Biochemist: The target is a phage gp6-like head-tail connector protein: MTRDDLLTLLQADLNLLMPDETRLAQLNHLLDSAVQFITREGVVLTSPYSVEDGQLIIMYAAYLFRKRATDEGMPRMLRWTLNNRIFGKKAGTENAT

The starting design is an 83-residue minibinder: SEEEARRRSLYRLLYNLLRNSNPPGLKRVVAILLRFIRSDEEFEIIIEGLRKVVEEEGEKDPKKKRAVEEAIEEVERERRRRQ

Structure prediction before any mutation:
């Protein structure tokens, strides 16, 4: 998945068709923040992303977007996906990508 | 396994996006996902997910139902093209 794929899928997830320049800049910042937060938890991300990593980035970015509208904590599915990526790769077969 | 993780991620992308997206957004999602399908089993995962949306939400949102049915047809057309 390319950065453009992630941006398109994020727009669809948030139901934001034809965003203006300000909204696109916001979505790009959310994608950057998502990558940074995921990397800080110990996940290695490289572009072009796998479907697995792309899904994780989109979920995190959508969480960041929706968090601004609510005071809800991290969704359980997002937390579990992060943990599976961290522990499934590190505790299981090494060098699996 | 890698194949299982990939199938799970395709299902999750479809599930999250189907819950939230409107009809035009769904079309773009499907177009992107079709580029990453590698097996007949992965086609079945996507088609099955789309059919569940028709069953669960079709009465509540006829526009979304129609868009999902059109997406199923497009996915099935691509499946046949590759076989």
């Amino acid at each position: 998945m390319t950065r453009d794929d992630l941006l398109t899928l994020l727009q669809a997830d948030l139901n934001l068709l034809m965003p203006d320049e300000t909204r696109l800049a916001q979505l790009n910042h959310l994608l950057d923040s998502a990558v940074q937060f995921i990397t800080r938890e110990g996940v290695v991300l490289t572009s072009p992303y796998s479907v697995e990593d792309g899904q994780l980035i989109i979920m995190y970015a959508a969480y960041l977007f929706r968090k601004r509208a609510t005071d809800e904590g991290m969704p359980r599915m997002l937390r579990w996906t992060l943990n599976n990526r961290i522990f499934g790769k590190k505790a299981g077969t090494e060098n699996a990508t | 396994s890698e194949e299982e993780a990939r199938r799970r991620s395709l299902y999750r992308l479809l599930y999250n996006l189907l819950r939230n997206s409107n009809p035009p957004g769904l079309k773009r999602v499907v177009a992107i996902l079709l580029r990453f399908i590698r097996s007949d089993e992965e086609f079945e995962i996507i088609i099955e997910g789309l059919r569940k949306v028709v069953e669960e939400e079709g009465e509540k949102d006829p526009k979304k139902k129609r868009a999902v049915e059109e997406a199923i047809e497009e996915v099935e057309r691509e499946r046949r093209r590759r076989q």

Where do they meet?

Structural biologist: The structures are models, and the effects on binding are predicted from them, not measured. The binder's first helix lies against the target's V51, E52 and Q55 and reaches its L9, A12 and D13. The second helix covers the target's M1, D5, T8 and L9, with binder R35 forming a salt bridge to that D5.

Biochemist: What does R28A do in the binder?

Structural biologist: Computed binding is about unchanged, so the parent sequence stays. R28, in the second helix, rests on target T8 and hydrogen-bonds to it, whereas alanine hardly reaches it. That bond seems dispensable, though a new backbone hydrogen bond between binder R6 and target E52 may compensate.

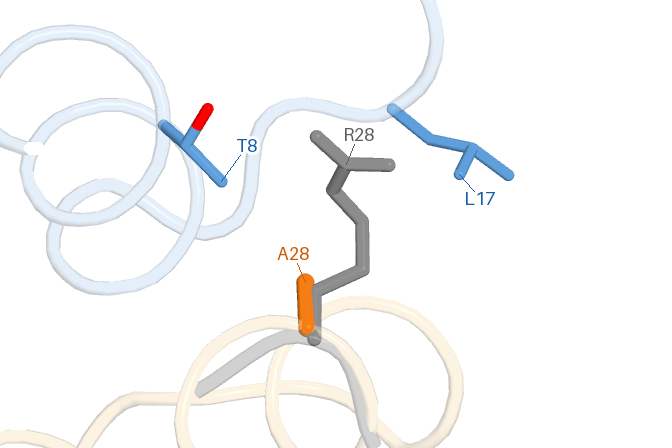
R28A near target T8 and L17, with the old side chain gray, the new one orange and target residues blue. Dashes in these pictures mark polar contacts in a single prediction; only those that persist from model to model count as bonds in the text.

Biochemist: What about R8Y/L13A/N20D?

Structural biologist: The calculation disfavors this variant and cannot place it reliably. In the first helix, R8 has no stable target partner, L13 lies against target Q55, and N20 hydrogen-bonds to target D13. Alanine may remove useful packing and aspartate may repel D13, but their effects cannot be separated.

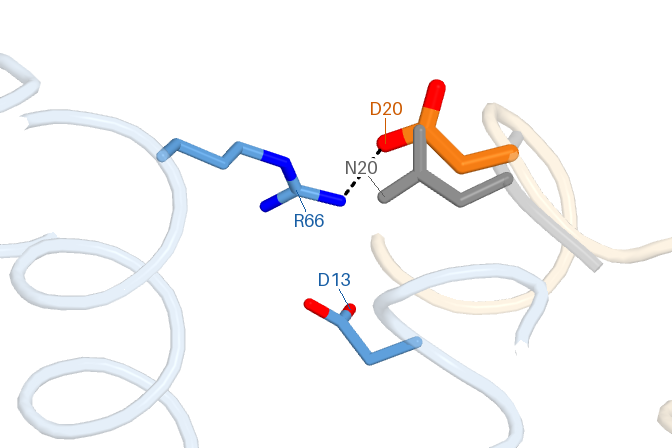
N20D with target D13 and R66.

Biochemist: And R6I/L17I/N22Q?

Structural biologist: Computed binding goes down. In the parent sequence, R6 grazes target V51, L17 nestles against target L9, A12 and D13, and the loop residue N22 hydrogen-bonds to target N15. The variant's position is uncertain, so it is only a guess that altered branching at 17 or extra length at 22 spoils the fit.

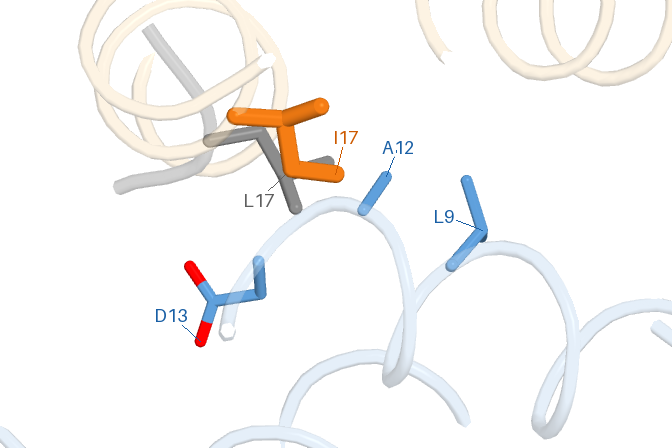
L17I with target L9, A12 and D13.

Biochemist: How does L13H/N16Y/V29L fare?

Structural biologist: It is strongly disfavored, with no dependable model of the complex. Beforehand, L13 meets target Q55, N16 skims target D13, Q55 and M59, and V29 touches target L9. A more polar residue at 13 or added bulk at 16 and 29 could be responsible.

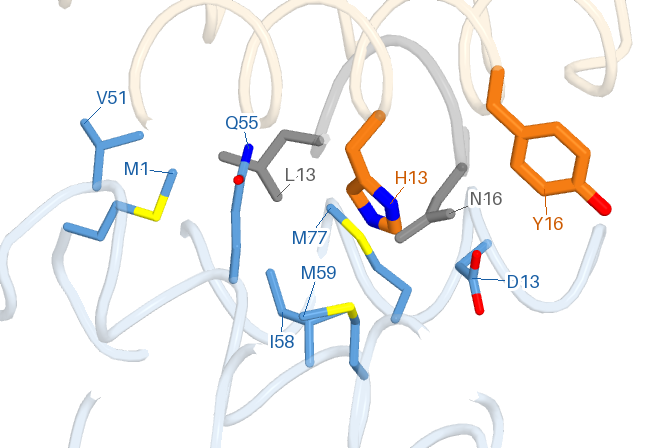
L13H/N16Y with target residues including D13, Q55 and M59.

Biochemist: What happens with I32S?

Structural biologist: Computed binding drops. I32, in the second helix, spans target D5, T8 and L9. Serine's contacts cannot be assigned with confidence, but such a small polar side chain probably cannot replace that nonpolar cover.

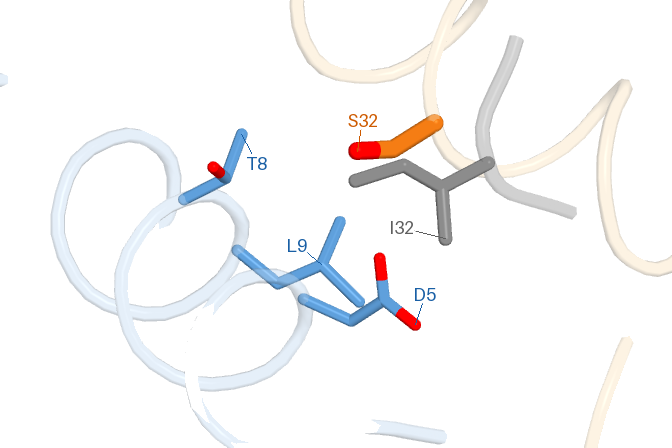
I32S with target D5, T8 and L9.

Biochemist: And G25N?

Structural biologist: The calculation favors it, and it enters the parent sequence. Glycine, near the start of the second helix, only brushes target A12 and L17. Asparagine settles against that A12 and hydrogen-bonds to the backbone of target L16, so its amide seems to use an available polar partner. The backbone bond between binder R6 and target E52 also appears.

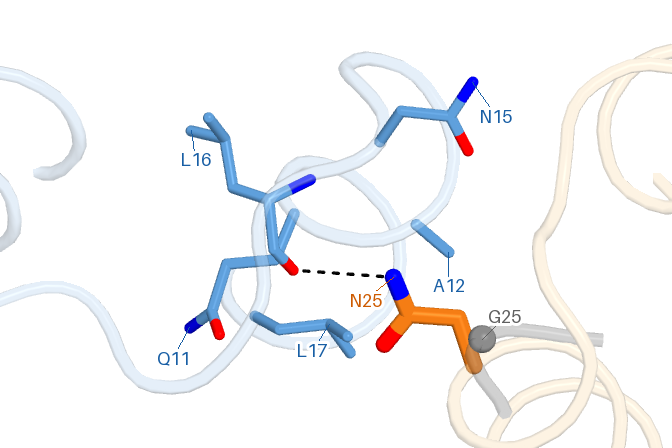
G25N with target Q11, A12, N15, L16 and L17.

Biochemist: What does F36E do?

Structural biologist: Computed binding stays about level, and the edit is not kept. Both side chains reach from the second helix to target M1 and V51. Glutamate adds a hydrogen bond to the M1 backbone but sits near the negative charge of target D5, so gain and cost may cancel.

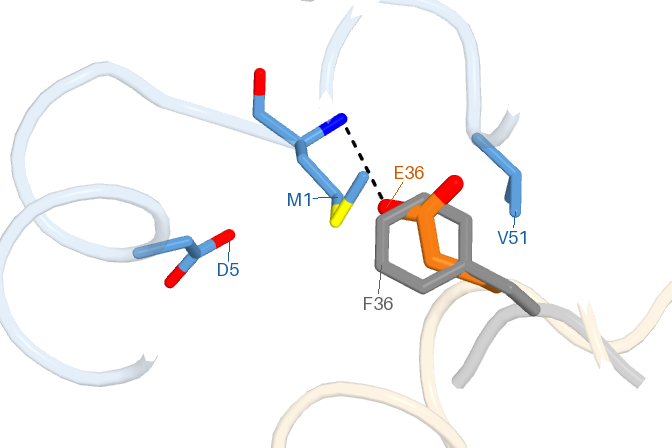
F36E with target M1, D5 and V51.

Biochemist: How about S9T/R12F/R35M?

Structural biologist: Computed binding falls steeply, and no trustworthy arrangement emerges. In the parent sequence, S9 fits against target V51 and E52 and hydrogen-bonds to target Q55, R12 lies on target M77, and R35 pairs with target D5. Methionine cannot keep that salt bridge and threonine may crowd its site, but no edit can be singled out.

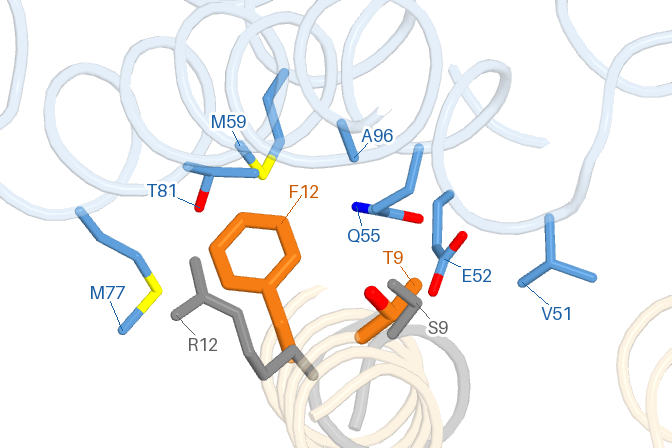
S9T/R12F with target residues including V51, E52, Q55 and M77.

Biochemist: And R8W/R12W/N25V?

Structural biologist: This variant is disfavored. Position 8, previously unengaged, now reaches target M77 and W80, while position 12 moves from target M77 to Q55 and M59. Valine at 25 still touches target A12 but cannot bond to the L16 backbone. Binder R6 also loses its bond to target E52, and binder P24 leaves target L17. These losses apparently outweigh the new aromatic contacts.

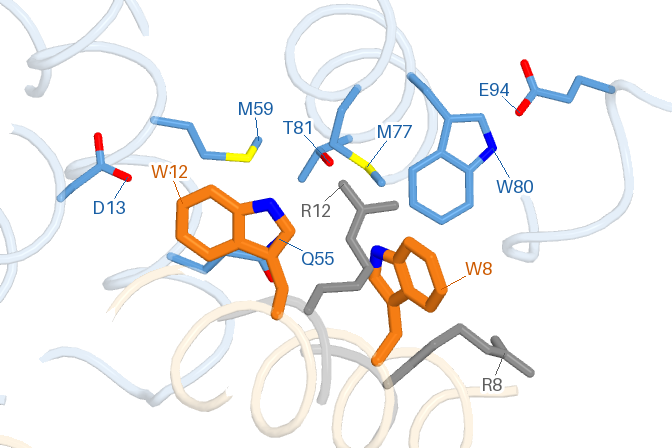
R8W/R12W with target residues including Q55, M59, M77 and W80.

Biochemist: What comes of R8K/V29T/I32T?

Structural biologist: The calculation heavily disfavors it and leaves its placement unresolved. R8 has no lasting target contact, but V29 and I32 both cover target L9, with I32 also meeting target D5 and T8. Putting hydroxyl groups against that leucine is a plausible cost, consistent with I32S.

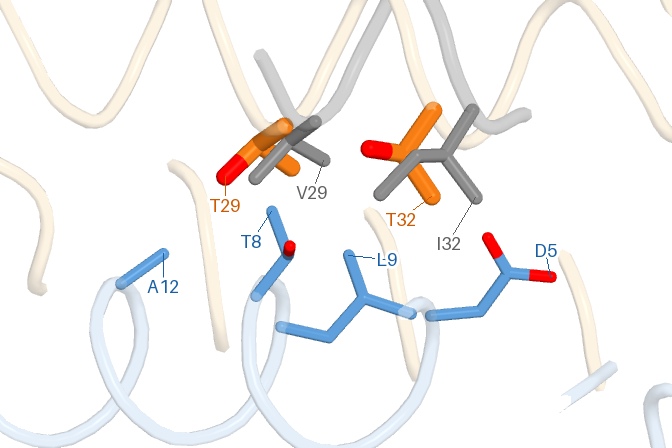
V29T/I32T with target D5, T8, L9 and A12.

Biochemist: What about L10F?

Structural biologist: Computed binding goes down. Leucine, in the first helix, contacts target V51, and phenylalanine reaches target Q55 as well. However, the hydrogen bonds from binder R6 to target E52 and binder S9 to target Q55 disappear, suggesting that the ring disturbs its neighbors.

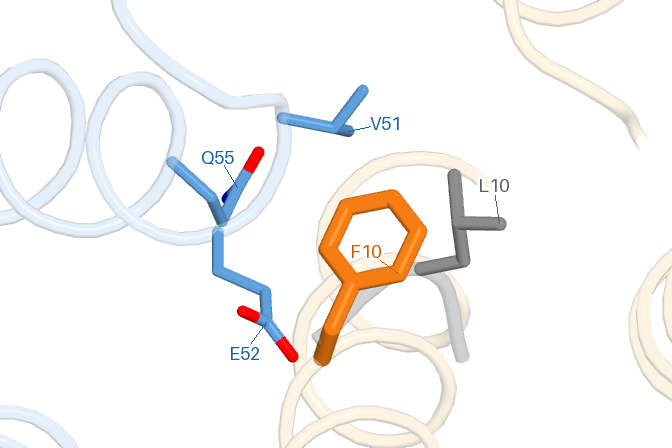
L10F with target V51, E52 and Q55, the old binder overlaid on the new pose.

Biochemist: And V29L by itself?

Structural biologist: It is disfavored by the calculation. Leucine keeps valine's contact with target L9 and adds target A12, so the contacts alone do not explain the decline. The space may simply suit a smaller side chain.

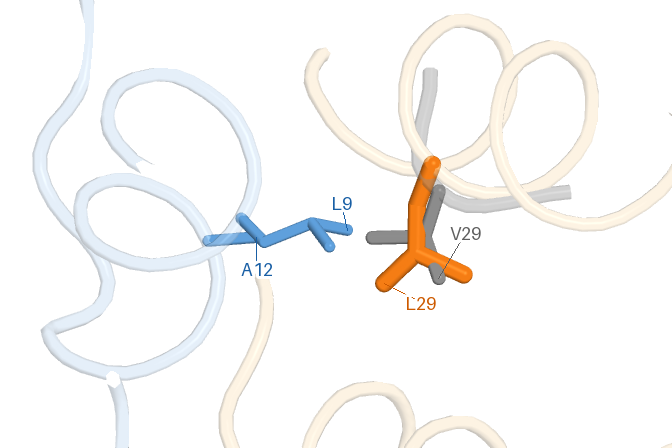
V29L with target L9 and A12.

Biochemist: How does R6A fare?

Structural biologist: Computed binding decreases. R6, in the first helix, lies against target E52 and shares a backbone hydrogen bond with it, while alanine scarcely makes contact. A long, positive side chain probably suits this acidic neighbor.

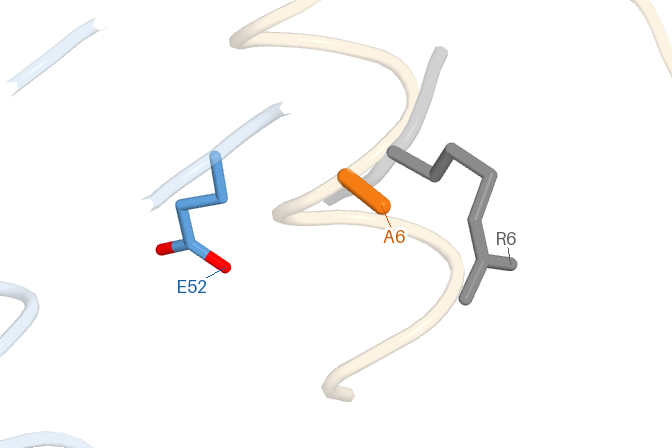
R6A with target E52.

Biochemist: What happens with L50M?

Structural biologist: Computed binding goes up, making this the parent sequence. Position 50 is in the third helix, where neither residue steadily touches the target. Elsewhere, binder L13 gains contact with target M1, and binder R6 loses its bond to target E52. The contacts offer no clear explanation, though a shift in the binder's own helix packing is possible.

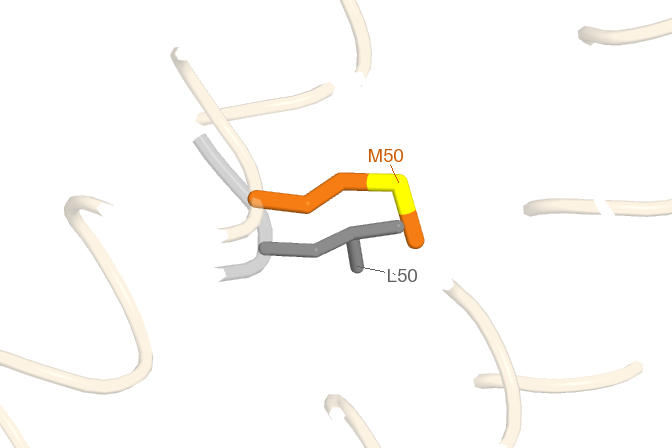
L50M, with no target residue close enough to be drawn.

Biochemist: And L18P/V29L/F36E?

Structural biologist: The variant is strongly disfavored. Position 18 stays clear of the target, 29 remains on target L9, and E36 again bonds to the target's M1 backbone near D5. Binder N20 loses its hydrogen bonds to target D13 and N15. Proline may distort the first helix just ahead of N20, but V29L is also unfavorable alone.

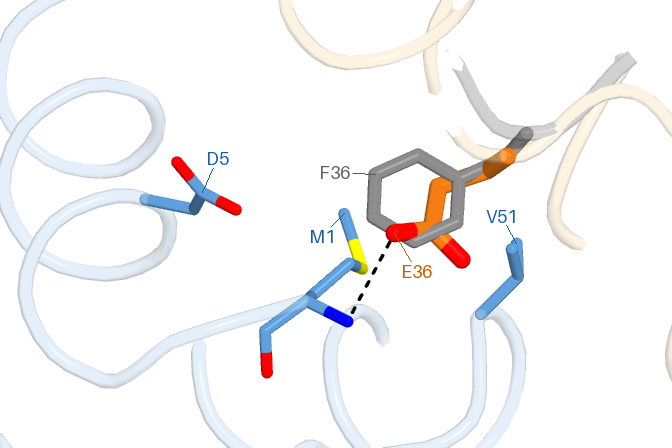
F36E with target M1, D5 and V51.

Biochemist: What about L14A/R28Q/F36E?

Structural biologist: The calculation favors it, and all three edits join the parent sequence. Position 14, in the first helix, has no steady target contact before or after. Q28 rests on target T8 as arginine does, and E36 keeps target M1 and V51 while adding the M1 backbone bond near D5. Binder R6 gains packing with target E52, and binder S9 and R12 with target Q55, though some other contacts lapse. The first helix may sit better, but no single edit can take the credit.

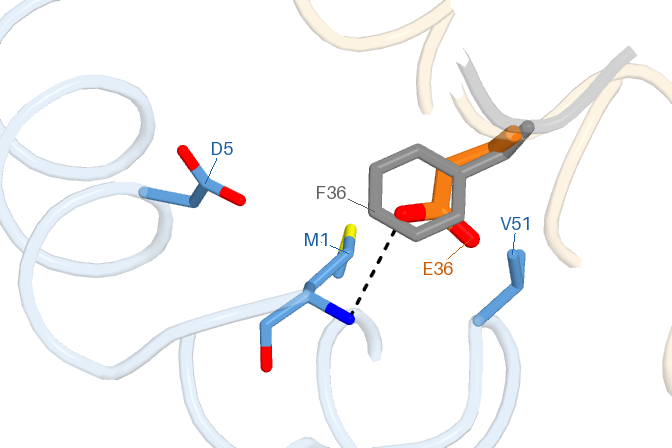
F36E beside target M1, D5 and V51.

Biochemist: What does V29Y do?

Structural biologist: Computed binding goes down sharply. Tyrosine leaves valine's partner, target L9, for target T8 and A12, and binder N25 loses both its contact with that A12 and its bond to target L16. The large ring probably pushes N25 off its site.

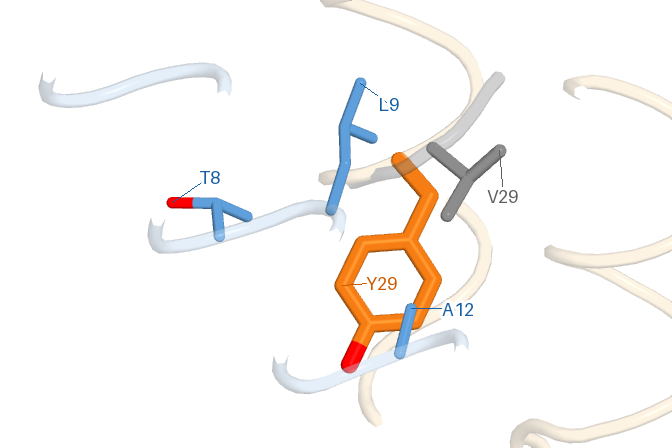
V29Y with target T8, L9 and A12.

Biochemist: Which design comes out best overall?

Structural biologist: The one carrying L14A/G25N/R28Q/F36E/L50M, with a confidently modeled interface and computed binding far above the start: SEEEARRRSLYRLAYNLLRNSNPPNLKQVVAILLREIRSDEEFEIIIEGMRKVVEEEGEKDPKKKRAVEEAIEEVERERRRRQ

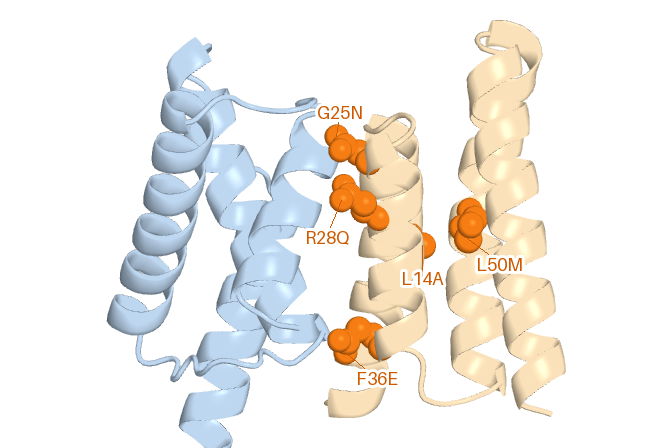
The final complex, with the target pale blue, the binder pale orange and side chains that differ from the start as orange spheres.

Biochemist: So what does this target want from a binder?

Structural biologist: The predictions favor nonpolar cover over target L9, supplied by binder L17, V29 and I32. Valine is preferred to leucine or tyrosine at 29, and isoleucine to serine at 32. Beside that patch, they favor asparagine at 25, which reaches the target's L16 backbone. Near target V51 and E52, they prefer leucine at 10 and arginine at 6.

The best model also keeps polar links from binder S9, N20 and R35 to target Q55, D13 and D5, respectively, although those positions are edited only in combinations. Positions 28 and 36 are more tolerant, and an edit away from the interface, such as L50M, can raise computed binding.

The predictions argue against extra bulk at 10 or 29, small polar residues over target L9, and probably proline in the first helix. They also discourage adding contacts through large aromatic rings when existing hydrogen bonds are lost in exchange.